Side-chain changes in a nanobody modelled against a blue light sensor protein

The target, a blue light sensor protein (possibly a single domain of it) from a Rhodobacterales bacterium: MLETKIKYLIYVSTPFGFNKKNINSILEISNLNNKKNSITGCLIYRSDLYLQYLEGPSKELENTYNKILNDKRHSNIKKLSENNSKRRLFASWAMRGDPLITSMWNNKDVMEGTVKKLNPAEAFKIFETVSREIDQFN

The starting nanobody: QVQLQESGGGLVQPGGSLRLSCAASGFTLEDRMGRWYRQAPGEEREFVAFIFIALGFVNYADSVKGRFTISRDNGKNTLYLQMNSLKPEDTAVYFCVARIGIYKDSWGQGTQVTVSS

Predicted starting complex, target first:
């Protein structure tokens, strides 16, 4: 019988107009849309960086990414990885801005393009690790 | 029981070195992101160093870059912070920290480092 094809993608971008209003808007709108479209994942956010993992059915994921490409709240968007997947890393979609996750790079490294140079395996490993740090004590 | 235990602090002269250890029990540091923070009297905790061993990524606060080195010993479940060329402004209680659940961090009790002539 028909099986839903699951994919994931990872992208990095530069925030434009970073402030609490825009972050709250991203949170609210993304939660609603991603839940409706069966998209799960994680947005790591800082004033100088968006780094996001999204996973879900192929068609919905493609449509969601096209909306992201046209979103005026960021620029310099680069897809770091995209592949088919047999399983999800995340149970829901969430934003992560806390310093313990975002301490991986300083601002100079981000401005010099260090995150954009991540290869697909490195990018995936970051989100795989983030997803596992949630569950060790269940 | 989840626990982080720092050790290796003490009194040292400016220009001296110390090596801090952070032993984890009740959970595995493998595949995790390790972190050191410090807190001087009357100040908020501040970031010192970060490591993601699986990818070899490290990051440091500007104030310690080039002087401090974070590492982990495979098999000992322990983070390290090698501190060289110590300055009086490095005086603080040093903490290691690990994420152990959704929005949940485990902090050690801290170890005092005092840099004084």
């Amino acid at each position: 019988m028909l099986e839903t094809k699951i994919k994931y993608l990872i992208y990095v971008s530069t925030p434009f107009g970073f402030n609490k209003k825009n972050i709250n808007s991203i949170l609210e709108i993304s939660n609603l849309n991603n839940k409706k479209n069966s998209i799960t994942g994680c947005l790591i956010y800082r004033s100088d960086l968006y780094l996001q993992y999204l996973e879900g059915p192929s068609k919905e994921l493609e449509n969601t990414y096209n909306k992201i490409l046209n979103d005026k709240r960021h620029s310099n968007i680069k897809k770091l990885s995209e592949n088919n997947s047999k399983r999800r890393l995340f149970a829901s979609w969430a934003m992560r801005g806390d310093p313990l996750i975002t301490s991986m790079w300083n601002n100079k490294d981000v401005m010099e393009g260090t995150v954009k140079k991540l290869n697909p395996a490195e990018a995936f490993k970051i989100f795989e690790t983030v997803s596992r740090e949630i569950d060790q004590f269940n | 029981q989840v626990q982080l235990q720092e050790s290796g602090g003490g009194l040292v002269q400016p220009g001296g070195s110390l090596r801090l250890s952070c032993a984890a029990s009740g959970f595995t540091l493998e595949d995790r992101m390790g972190r050191w923070y410090r807190q001087a009297p009357g100040e908020e905790r501040e970031f010192v160093a970060f490591i993601f061993i699986a990818l070899g990524f490290v990051n440091y606060a500007d104030s310690v870059k080039g002087r401090f080195t974070i590492s982990r010993d495979n098999g000992k479940n322990t983070l390290y912070l090698q501190m060289n060329s110590l300055k009086p402004e490095d005086t603080a209680v040093y903490f290691c920290v690990a994420r152990i659940g959704i929005y949940k961090d485990s902090w050690g009790q801290g170890t005092q480092v005092t840099v004084s002539s």

The site centres on two helical stretches of the target, which present hydrophobic Leu100, Met104 and Ile126 amid charged residues including Asp98, Lys125, Arg132 and Glu133. Numbering is sequential along each chain and follows no antibody scheme. All structures and outcomes here come from computation, and none has been measured. Each round alters the working design, the best one so far.

Round 1 changes glycine 26 to aspartate, phenylalanine 50 to arginine and arginine 99 to serine, one in each CDR. Predicted affinity is far lower. Originally, Gly26 grazes target Phe137, Phe50 rests on target Ser103 and Met104, and Arg99 forms a salt bridge with target Asp98. The variant cannot be placed reliably, so lost packing and charge pairing are only plausible causes.

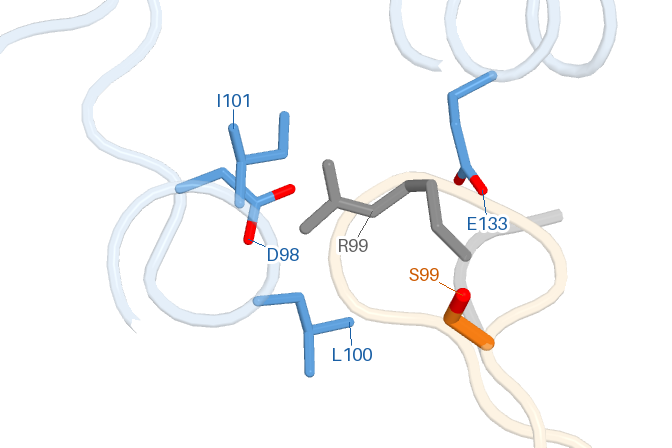
Arginine 99 (gray) to serine (orange), with target Asp98, Leu100 and Glu133 in blue. In every panel, a dashed line is a polar contact in that particular model; the text follows the consensus of the predictions, so the two can differ.

Round 2 changes tyrosine 103 to histidine in CDR3, and predicted affinity is about the same. Tyrosine only brushes target Met95 and Arg96, and histidine finds no lasting partner. Contacts with target Gln136 and Phe137 disappear elsewhere, apparently at little cost. The starting design stays.

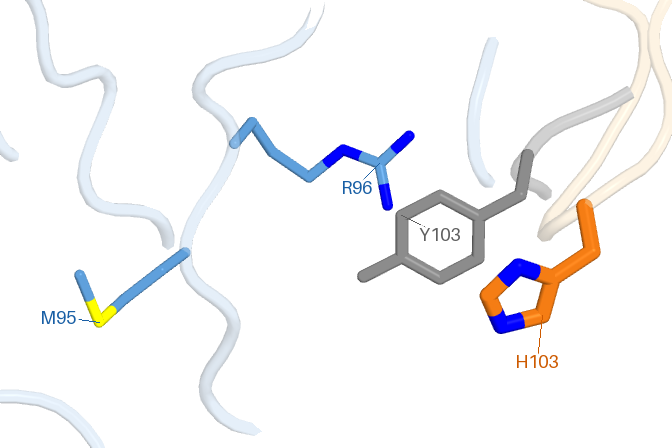
Tyrosine 103 to histidine, beside target Met95 and Arg96.

Round 3 combines threonine 28 to isoleucine, phenylalanine 52 to asparagine and isoleucine 100 to alanine, giving much lower predicted affinity. Thr28 and Ile100 start beside target Gln136 and Phe137, while Phe52 in CDR2 covers target Met104, Lys125, Ile126 and Thr129. A small polar asparagine probably covers that patch poorly, but the variant has no dependable structure and no change is isolated.

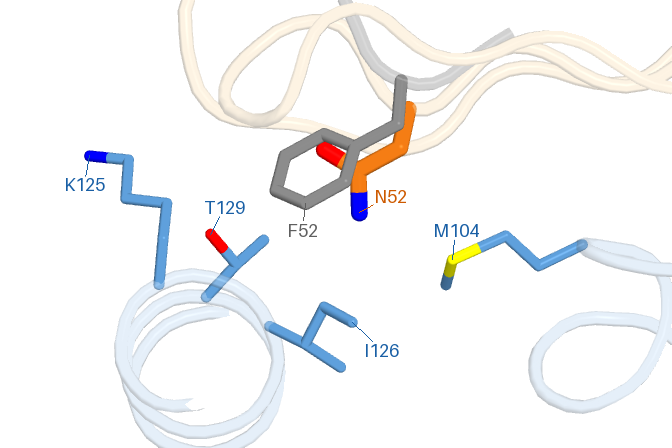
Phenylalanine 52 to asparagine, overlaid on the earlier pose, with target Met104, Lys125, Ile126 and Thr129.

Round 4 changes tyrosine 103 to aspartate. Predicted affinity is higher, and this becomes the working design. A marginal aromatic contact gives way to a salt bridge with target Arg96. Since histidine brings no gain here, the negative charge is the likely benefit.

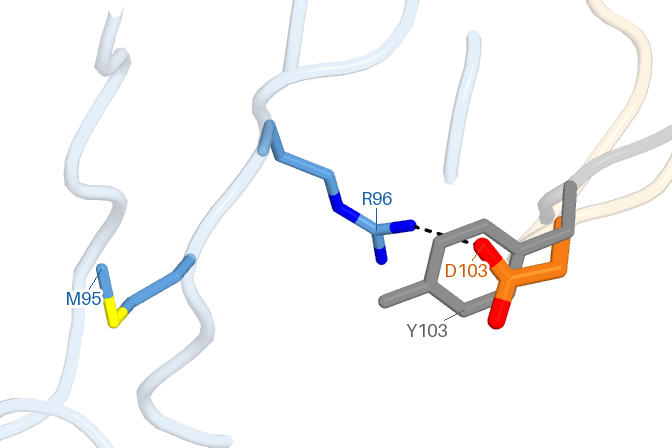
Tyrosine 103 to aspartate, beside target Met95 and Arg96.

Round 5 changes arginine 35 to glycine in CDR1, with isoleucine 102 to leucine and aspartate 105 to tyrosine in CDR3. The result is higher predicted affinity, and all three carry forward. Gly35 gives up a hydrogen bond to the backbone of target Leu100 and a salt bridge with target Glu133. Residue 102 moves from target Ile134 to Phe90, Ser131 and Glu133, and its backbone bonds to target Arg96. Tyr105 keeps contact with target Leu100 and hydrogen-bonds to target Asp98, which loses its salt bridge with binder Arg99. New packing may outweigh the lost charge pairs, though no single change can be credited.

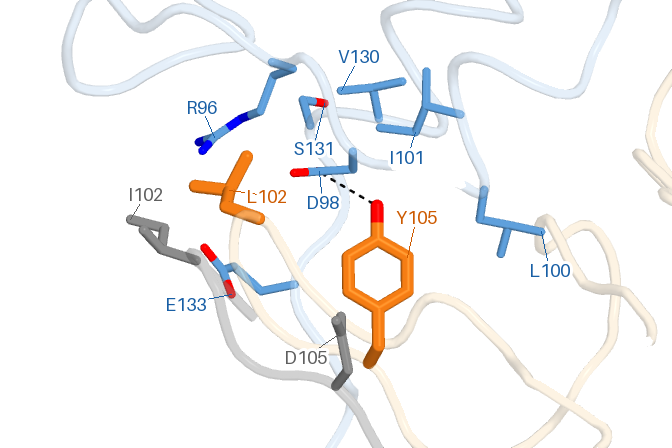
Isoleucine 102 to leucine and aspartate 105 to tyrosine, with target Arg96, Asp98, Leu100 and Glu133.

Round 6 returns leucine 102 to isoleucine, leaving predicted affinity essentially unchanged. Isoleucine still meets target Ser131 and Glu133 but loses Phe90 and the bond to Arg96, suggesting that these two contacts are dispensable. Leucine stays.

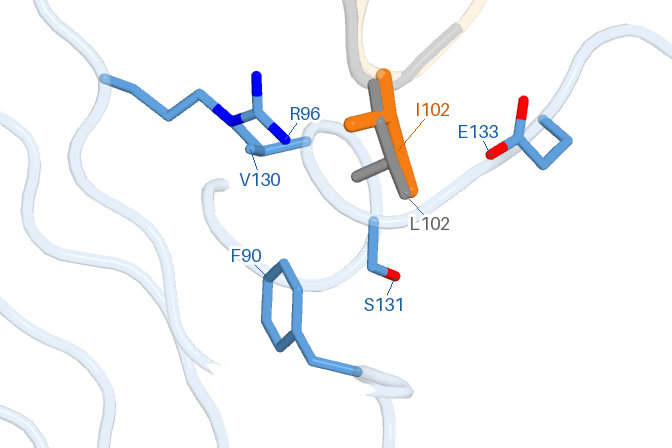
Leucine 102 to isoleucine, with target Phe90, Arg96, Ser131 and Glu133.

Round 7 changes leucine 55 to proline in CDR2, and predicted affinity is far lower. Leucine lies against target Glu122 and Lys125, whereas proline scarcely reaches Lys125 and Ile126. Nearby, binder Phe57 loses target Met104. Proline probably covers less of the long charged side chains and may also distort the loop.

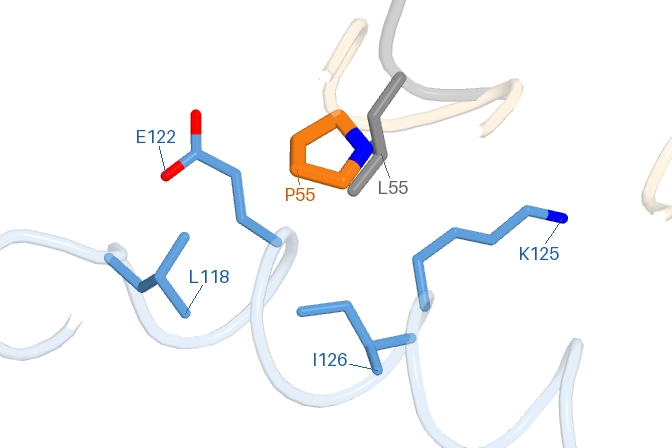
Leucine 55 to proline, with target Glu122, Lys125 and Ile126.

Round 8 changes alanine 98 to phenylalanine, arginine 99 to valine and leucine 102 to glutamate, all in CDR3. Predicted affinity comes out lower. Residue 98 only skims target Leu100 either way. Val99 trades target Ile101 and Val130 for Leu100 and Glu133, and Glu102 loses leucine's packing, making only glancing contacts. A charge may be unsuitable near target Phe90, but the effects cannot be separated.

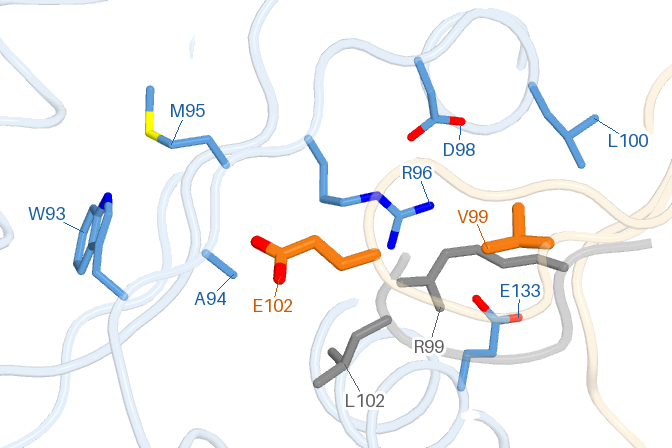
Arginine 99 to valine and leucine 102 to glutamate, with target Ala94, Met95, Leu100 and Glu133.

Round 9 changes tyrosine 105 to leucine. Predicted affinity is higher, and the working design adopts it. Leucine gives up the hydrogen bond to target Asp98 but still sits against Asp98 and Leu100. Binder Met33 gains target Leu100 and Ile101, and binder Arg99 again pairs with target Asp98. The smaller side chain may let its neighbours settle more closely.

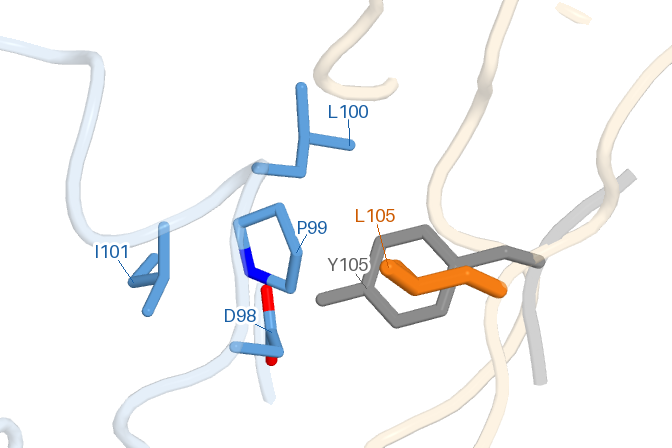
Tyrosine 105 to leucine, with target Asp98, Leu100 and Ile101.

Round 10 combines aspartate 31 to isoleucine, arginine 99 to leucine and isoleucine 100 to proline, and predicted affinity is lower. Residue 31 in CDR1 loses salt bridges with target Lys125 and Arg132. Leu99 meets target Leu100, Ile101 and Glu133 but cannot pair with Asp98. Pro100, which has no amide hydrogen, loses the backbone hydrogen bond with target Ile134. Any of these losses could contribute.

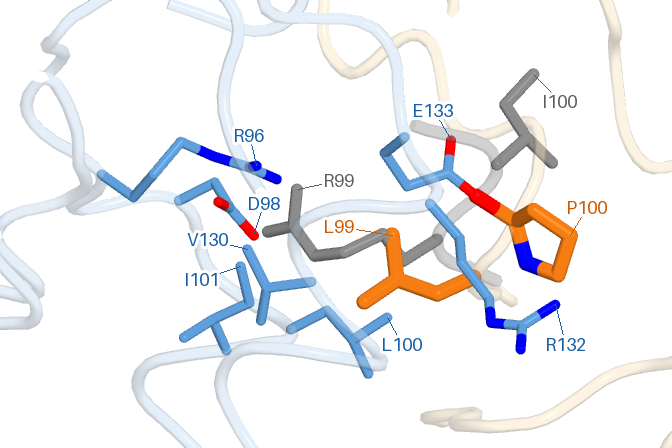
Arginine 99 to leucine and isoleucine 100 to proline, with target Asp98, Leu100, Ile101 and Glu133.

Round 11 changes arginine 99 to tyrosine, which lowers predicted affinity. Tyrosine keeps contact with target Val130 and hydrogen-bonds to target Arg96, but this seems not to make up for the salt bridge with target Asp98.

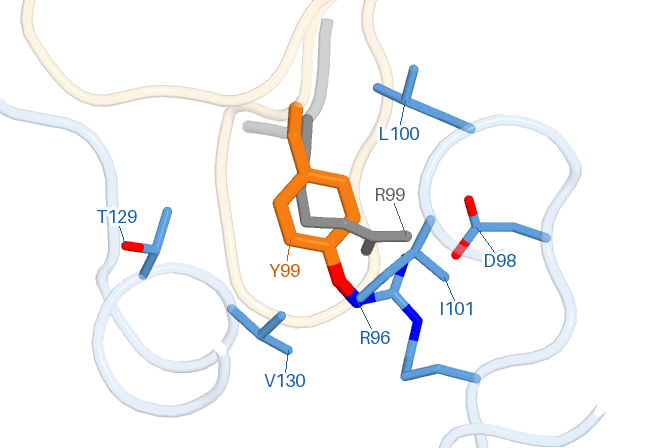
Arginine 99 to tyrosine, with target Arg96, Asp98 and Val130.

Round 12 changes phenylalanine 27 to tyrosine in CDR1. Predicted affinity is lower. Phenylalanine leans on target Ile134, whereas tyrosine holds no stable contact, and binder Arg32 loses Ile134 too. The added hydroxyl may be a poor match for this hydrophobic spot.

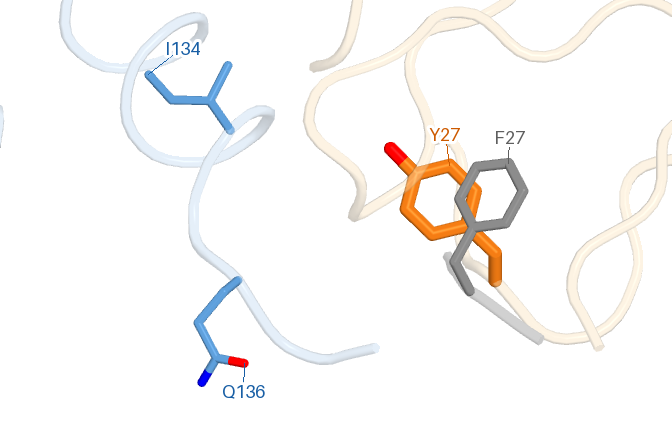
Phenylalanine 27 to tyrosine, near target Ile134 and Gln136.

Round 13 changes leucine 105 to tryptophan, with much lower predicted affinity as the result. Like tyrosine, tryptophan touches target Asp98 and Leu100 and hydrogen-bonds to Asp98, while binder Met33 loses target Leu100 and Ile101. The decline from leucine to tyrosine to tryptophan suggests that bulk here costs more than the hydrogen bond repays.

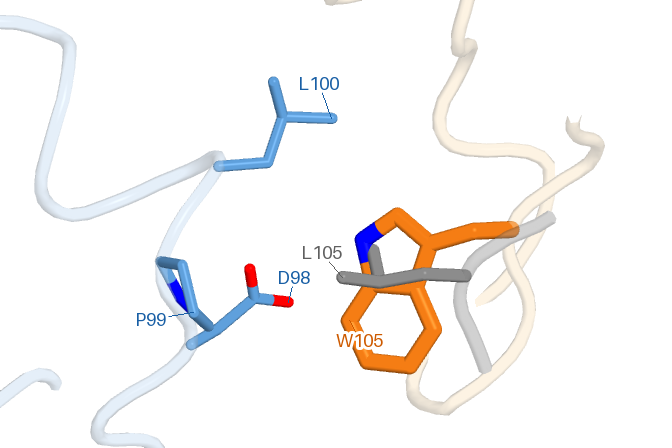
Leucine 105 to tryptophan, with target Asp98, Pro99 and Leu100.

Round 14 changes aspartate 31 to valine, and predicted affinity is far lower. The salt bridges with target Lys125 and Arg132 vanish, valine finds no steady partner, and the nanobody shifts on the target. The aspartate's charge probably helps hold the binder's orientation.

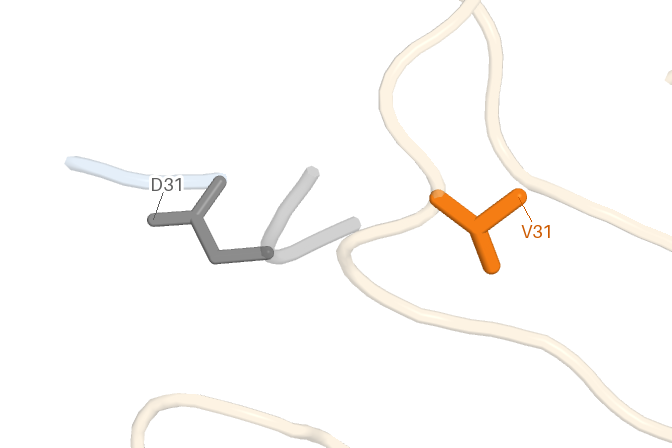
Aspartate 31 to valine, with the earlier binder overlaid on the new pose and no target residue near enough to draw.

Round 15 changes leucine 102 to tyrosine. Predicted affinity hardly moves, so leucine remains. Tyrosine keeps target Phe90, Arg96 and Glu133, adds Cys42, Ala94 and Val130, and hydrogen-bonds to the target backbone at Gly41 and Ala94. Binder Arg32 loses its bond to target Arg132, but the contacts do not clearly explain the lack of gain.

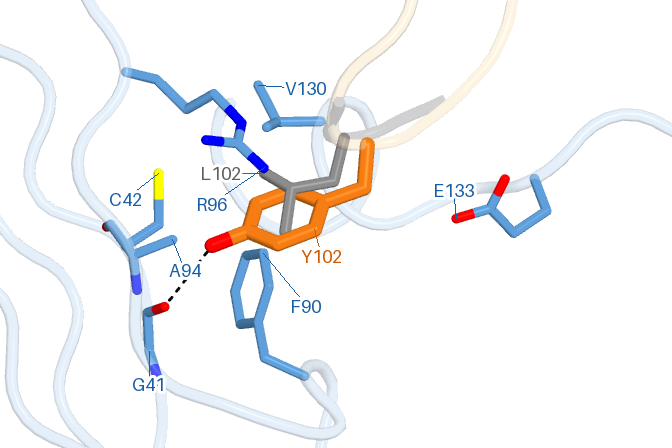
Leucine 102 to tyrosine, with target Gly41, Cys42, Phe90, Ala94 and Arg96.

The best design overall comes from round 9: QVQLQESGGGLVQPGGSLRLSCAASGFTLEDRMGGWYRQAPGEEREFVAFIFIALGFVNYADSVKGRFTISRDNGKNTLYLQMNSLKPEDTAVYFCVARIGLDKLSWGQGTQVTVSS

It carries arginine 35 to glycine, isoleucine 102 to leucine, tyrosine 103 to aspartate and aspartate 105 to leucine. Its predicted affinity is far higher than the starting design's, and its interface is modelled with confidence.

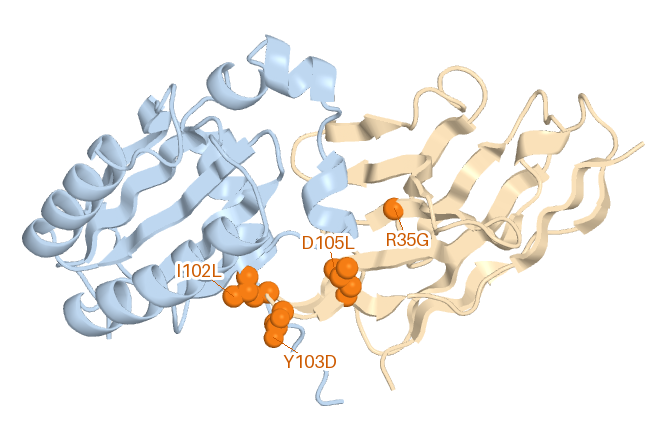
The final complex, with the target pale blue, the binder pale orange and the changed side chains as orange spheres.

The predictions favor a hydrophobic centre bordered by matched charges. Binder Met33, Phe50, Phe52, Leu55 and Phe57 cover the target helices, while binder Phe27 and Ile100 hold target Ile134. Around them, the preferred residues are aspartate at 31 for target Lys125 and Arg132, aspartate at 103 for target Arg96, and arginine at 99 for target Asp98. Binder position 105 does best with a medium aliphatic side chain, whereas 102 accepts leucine, isoleucine or tyrosine. The predictions disfavor removing the charge at 31 or 99, proline at 55, tyrosine at 27 and a bulky ring at 105, even one that adds a hydrogen bond.